Nanobody variants against a DUF960 protein

Target, a DUF960 domain-containing protein from Paenibacillaceae: MFPKHARYVTSRANDMIGPELQVILWSLIDRDLDEGQELDYLQVFTLSIVHDSDRIYQRIRQKQEQPKRKKLHEISGIIEPVSGVTVWIIDSGDYCTMLLPDDY

Starting binder, a 120-residue nanobody: EVQVVESGGGLVQPGGSLRLSCAASGFTLSDGKYDLGWYRQAPGNQHERVAIITSSGFTNYPDSVKGRFTISRDNAKNTGYLQMNSLKSEDTAVYYCAARDIRRLSVRYWGQGTQVTVSS

The target site has a largely hydrophobic strand surface (L42, V44, W88, I90, T97), together with helical P101 and the loop residues D40, Y41, E65, Q66, S92, Y95 and the terminal Y104. The nanobody meets it with all three CDR loops and part of its framework. Numbering is sequential along each chain and follows no antibody scheme.

All structures and binding outcomes here are computer predictions, not measurements. Each variant is made from the best design so far and compared with it.

1. What do R100H and R108K do in CDR3, where R100 rests against target Y104 and R108 has no stable contact? The modelled interface improves greatly, and both mutations carry forward. H100 still lies against Y104, K108 grazes it, and binder Y39 gains a hydrogen bond to its backbone. A compact ring may fit beside the tyrosine better than a long, charged arginine, though neither mutation is tested alone.

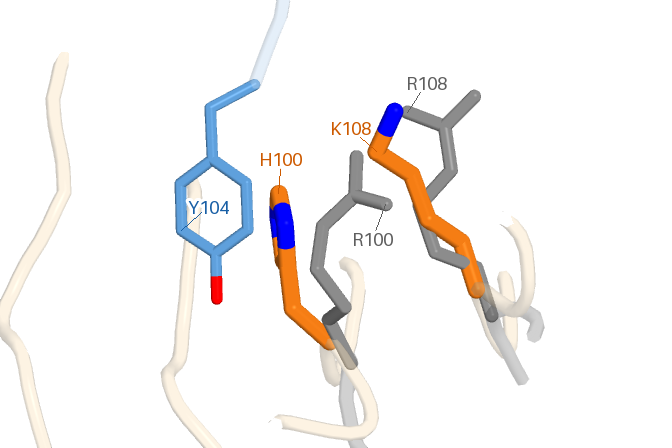
R100H and R108K beside target Y104, with old side chains in gray, new ones in orange and target residues in blue. Dashes in these pictures mark polar contacts in a single prediction; some don't hold up in repeat predictions, and the text doesn't count them.

2. Binder H100 touches target Y104, while L105 packs against I90 and Y104 and makes a backbone hydrogen bond to Y95. What follows from H100L with L105H? Predicted affinity is far lower, and no reliable binding pose emerges. Placing a polar ring against hydrophobic I90 is a plausible cost, but there are no new contacts to check this against.

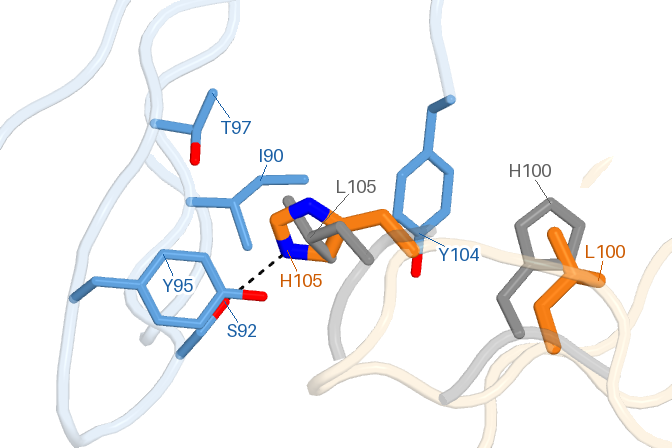
H100L and L105H with target I90, S92, Y95, T97 and Y104.

3. How does L105H fare with S55I, which replaces a CDR2 serine bonded to target Y41 through both backbone and side chain? This variant ranks lower. The nanobody sits differently, with I55 against target Y104 and H105 making no lasting contact. Losing either the serine's hydroxyl or the leucine's packing could unsettle the earlier pose.

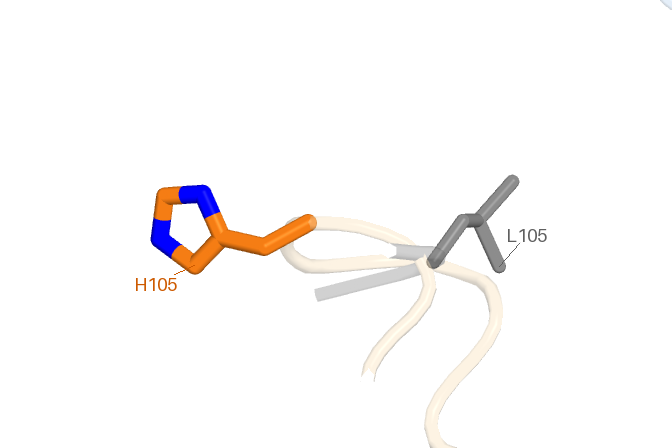
L105H, with the old binder laid onto the new pose and no target residue close enough to draw.

4. In CDR2, I52 lies against target Y104, and T54 only brushes Y41 and L42. What happens with I52L and T54R? The result is a poorer predicted binder in a changed pose. Both new residues contact target Y41, and R54 hydrogen-bonds to S92, Y104 and the D91 backbone. The added bonds apparently do not make up for leaving the earlier arrangement.

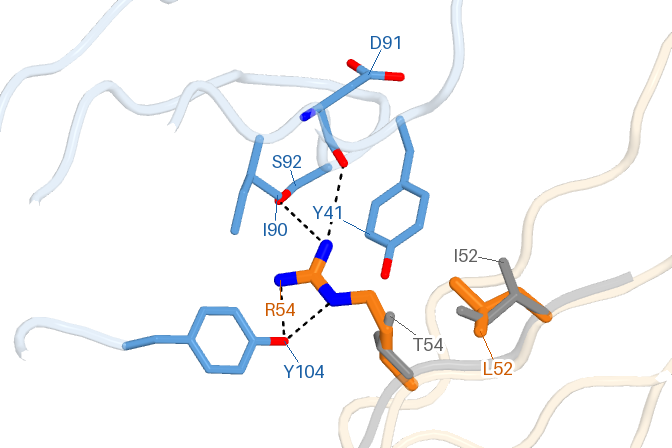
I52L and T54R near target Y41, D91, S92 and Y104, with the old binder laid onto the new pose.

5. Binder S55 bonds to target Y41, and its neighbor S56 hydrogen-bonds to D40 and leans on Q66. What is the effect of S55G with S56N? The variant ranks far lower and cannot be placed on the target with confidence. Glycine removes a hydroxyl and loosens the backbone, while asparagine needs more room than serine, so either might disturb this polar patch.

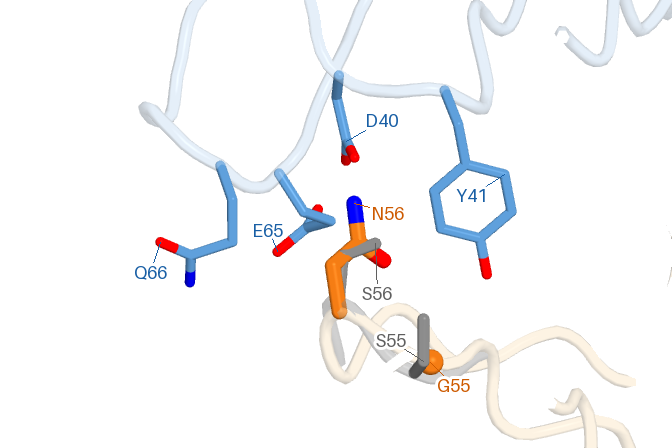
S55G and S56N laid onto the earlier pose, near target D40, Y41, E65 and Q66.

6. What if S55R and L105D put charges where the binder meets target Y41 and I90, respectively? The modelled interface deteriorates sharply. In a different pose, R55 lies against target Y104 and bonds to its backbone, while D105 just reaches K63. Burying a carboxylate beside I90 would probably be costly, and arginine may be too long for the serine's place.

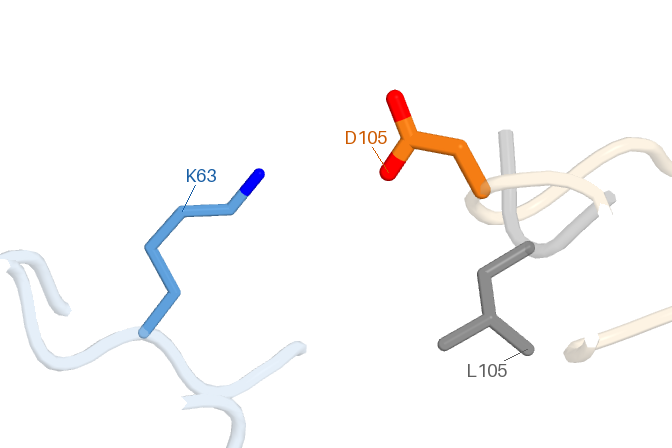
L105D near target K63, with the old binder laid onto the new pose.

7. S56E replaces the serine bonded to target D40, and H100R restores the starting arginine at the contact with target Y104. How does the pair compare? It gives a far poorer predicted binder with no dependable pose. Repulsion between E56 and D40 is a reasonable guess, and the reversal at 100 may also undo some of variant 1's gain.

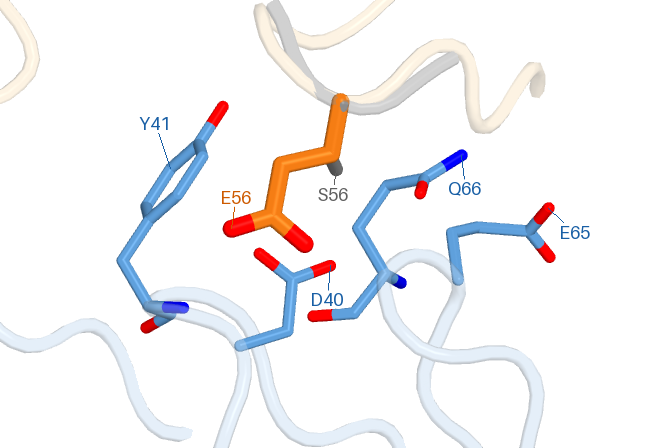
S56E laid onto the earlier pose, near target D40, Y41, E65 and Q66.

8. Binder I52 contacts target Y104, while the binder's own R104 skims target Y95. What comes of I52F and R104L? Predicted affinity is much lower. F52 reaches both W88 and Y104, L104 remains marginal, and binder Y39 loses its bond to the Y104 backbone. The larger ring may nudge the target's terminus aside, although removing the arginine could also matter.

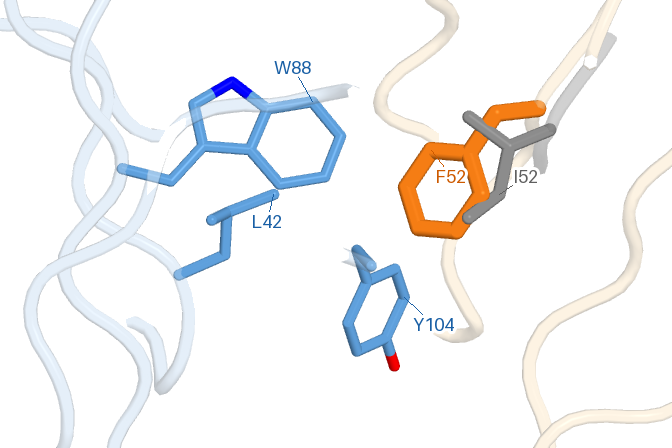
I52F with target L42, W88 and Y104.

9. In CDR2, N60 rests on target W88, and in CDR3, H100 rests on target Y104. Where do N60D and H100G leave the design? It ranks higher, and both mutations carry forward. D60 stays on W88, while G100 hardly touches Y104. Binder I102 gains packing against W88 and I90 and a backbone bond to Y104, though hydrogen bonds from binder D35, Y39 and I102 to target Y41, Y104 and S92, respectively, disappear. Glycine may let CDR3 settle onto the hydrophobic strands, but N60D could equally contribute.

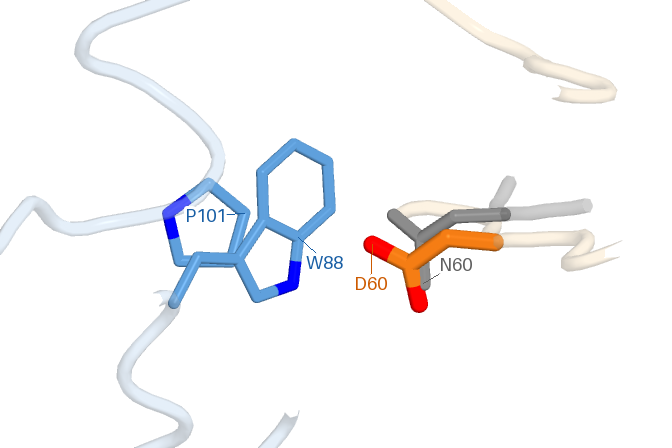
N60D with target W88 and P101.

10. Binder G57 and D101 make only glancing contact with target E65 and Y104, respectively. What do G57Y and D101I bring? The modelled interface deteriorates greatly. Y57 finds no stable partner and I101 stays peripheral, while packing on target Y104 passes from binder V107 to L105 and K108. These contacts do not explain so large a drop; the old residues may help shape their loops.

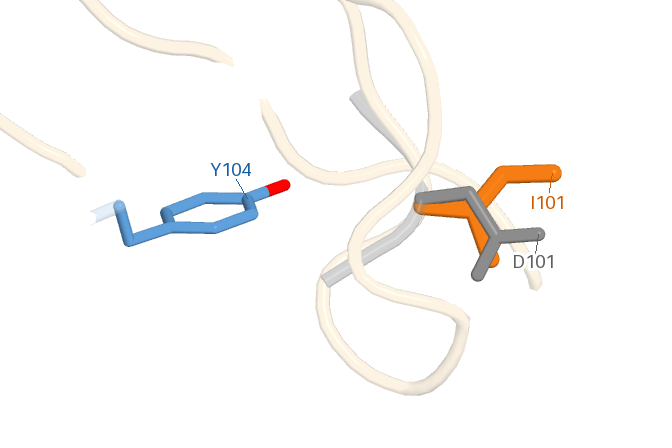
D101I beside target Y104.

11. In CDR1, Y34 has no lasting target contact, and in CDR3, G100 scarcely reaches target Y104. How do Y34W and G100Q affect the design? They make a better predicted binder, which becomes the best design so far. Q100 packs against Y104, and W34 still has no steady contact. Binder D35 now bonds to and packs against target Y41, and I52 meets W88, while I102 gives up the contacts gained in variant 9. Glutamine may fill space beside Y104 and tryptophan may steady CDR1, but their shares cannot be separated.

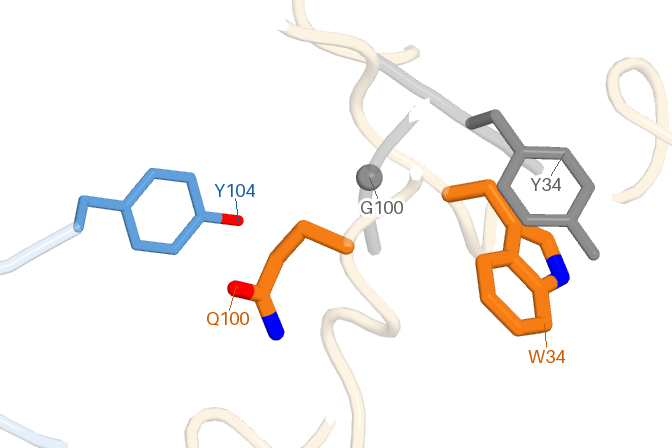
Y34W and G100Q with target Y104.

12. Binder Q100 touches target Y104, and L105 now packs against I90, T97 and Y104, with its backbone bonded to Y95. What results from Q100G and L105R? Predicted affinity is lower. Of the leucine's contacts, R105 keeps only Y104. Binder I102 returns to W88 and I90, while D35 leaves Y41 and I52 leaves W88. Arginine probably suits this hydrophobic spot poorly, and glycine appears to reverse the rearrangement seen in variant 11.

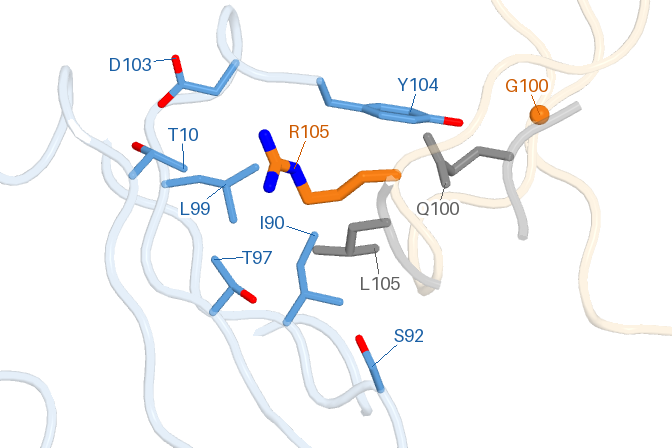
Q100G and L105R among target residues including I90, T97, L99 and Y104.

13. What happens when S55D puts an acid at the hydrogen bond to target Y41, and L105K puts a base at the contact with target I90 and T97? The variant ranks far lower, without a trustworthy pose. These charges are opposite to those of variant 6, which suggests that at least one of the positions prefers a neutral side chain.

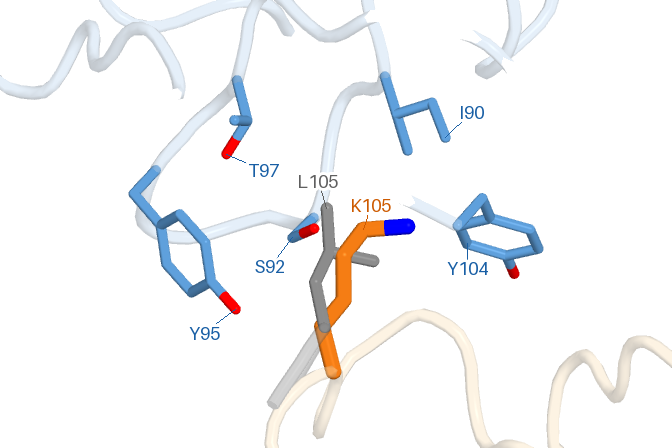
L105K with target I90, S92, Y95, T97 and Y104.

14. In CDR1, D35 bonds to and packs against target Y41 and Y104. How does D35A fare alongside L105F, which enlarges the residue on target I90 and T97? This is a much poorer predicted binder. A35 retains only packing on Y104, and binder S55 loses a hydrogen bond to Y41. F105 keeps the backbone bond to Y95 and lies against Y95, L99 and Y104, leaving I90 and T97. The lost polar network is a likely cause, and the ring may also fit less well than leucine.

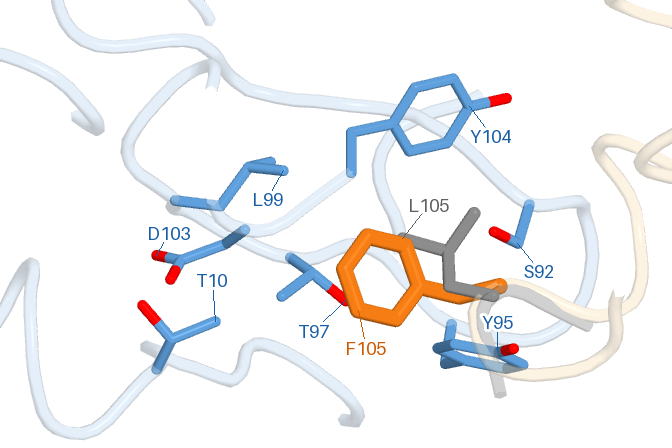
L105F among target residues including Y95, T97, L99 and Y104.

15. Binder S56 bonds to target D40, while I102 packs against Y41 and makes a backbone bond to S92. What do S56M and I102N change? Predicted affinity is far lower. M56 touches D40, Y41 and Q66 without the hydrogen bond. N102 stays on Y41, but the S92 bond passes to binder R103, and L105 loses its bond to Y95. Added packing may be a poor substitute for the serine's hydroxyl, and asparagine offers Y41 less nonpolar surface.

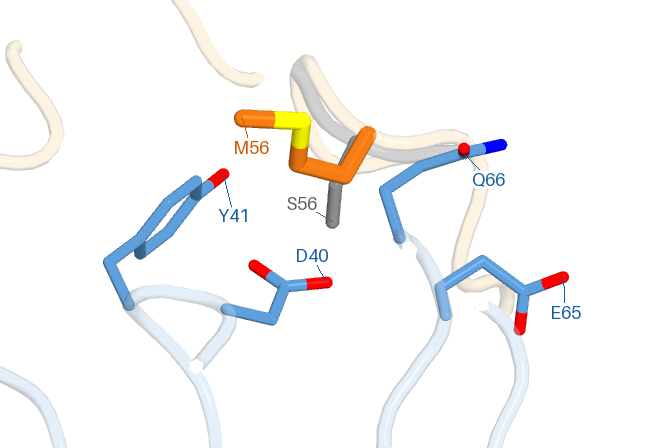
S56M with target D40, Y41, E65 and Q66.

16. In CDR2, F58 spans target L42, V44, K63, E65 and W88, while in CDR3, Q100 adjoins target Y104. What is the outcome of F58V with Q100W? The modelled interface deteriorates severely. V58 reaches only L42 and W88, although W100 both packs against and bonds to Y104. Binder R49 trades its bonds to the P101 and Y104 backbones for a salt bridge with target D102, which also lies near the like charge of binder D60. Valine probably leaves the hydrophobic patch underfilled, and tryptophan may shift the target's terminus.

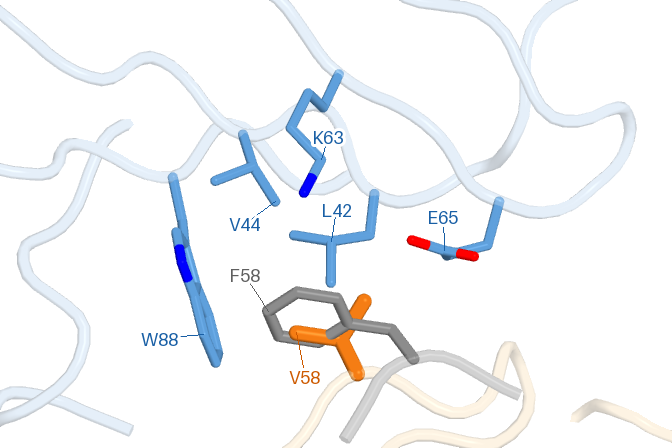
F58V with target L42, V44, K63, E65 and W88.

17. Binder I102 contacts target Y41 and S92, and K108 grazes target Y104. Where does a variant with I102K and K108W rank? It ranks far lower. K102 preserves the isoleucine's contacts, W108 packs against Y104, and binder Q100 gains a bond to it. However, binder R49 and L105 lose their hold on Y104, and D35 no longer packs on Y41. The bulky tryptophan may displace other partners of Y104, and the charge at 102 may carry its own cost.

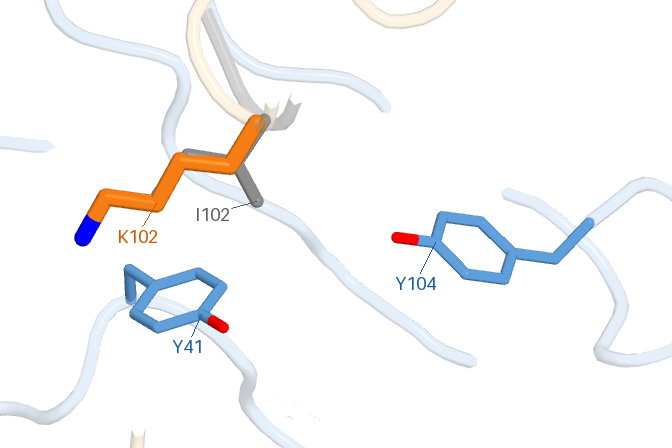
I102K with target Y41 and Y104.

The best design overall is variant 11, which differs from the start by Y34W, N60D, R100Q and R108K. It ranks far higher than the start, and its interface is predicted with confidence.

Final sequence: EVQVVESGGGLVQPGGSLRLSCAASGFTLSDGKWDLGWYRQAPGNQHERVAIITSSGFTDYPDSVKGRFTISRDNAKNTGYLQMNSLKSEDTAVYYCAAQDIRRLSVKYWGQGTQVTVSS

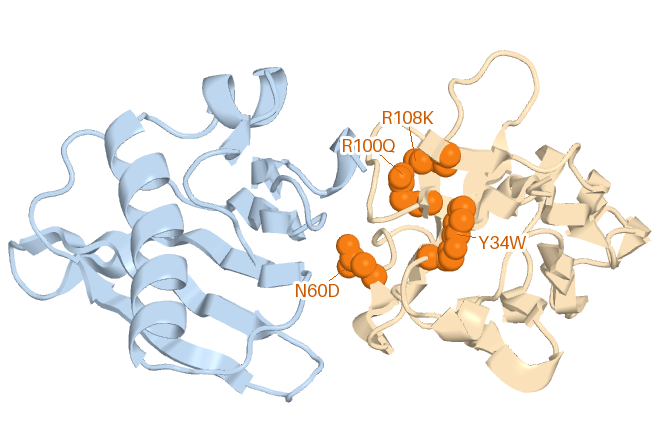
The final complex, with the target in pale blue, the binder in pale orange and side chains that differ from the start as orange spheres.

The predictions favor a binder that covers the target's hydrophobic strands and holds both Y41 and Y104. On the binder, the nonpolar work falls to an aromatic F58 over target L42, V44 and W88, with aliphatic I52 on W88 and Y104, I102 on Y41, and L105 on I90, T97 and Y104. Short polar side chains supply hydrogen bonds: binder D35 to both tyrosines, S55 to Y41 and S56 to D40. Framework Y39 and R49 hold the backbone at the target's end. Binder position 100 allows more variety, with histidine, glycine and glutamine each appearing in an improved design.

Because the mutations come in pairs, preferences at single positions remain inferences. On that basis, the predictions disfavor charged or aromatic residues at binder position 105, polar ones at 102, a smaller residue at 58, and replacement of D35, S55 or S56. They also argue against large rings at 52, 100 or 108, where new contacts come with the loss of existing bonds to target Y104.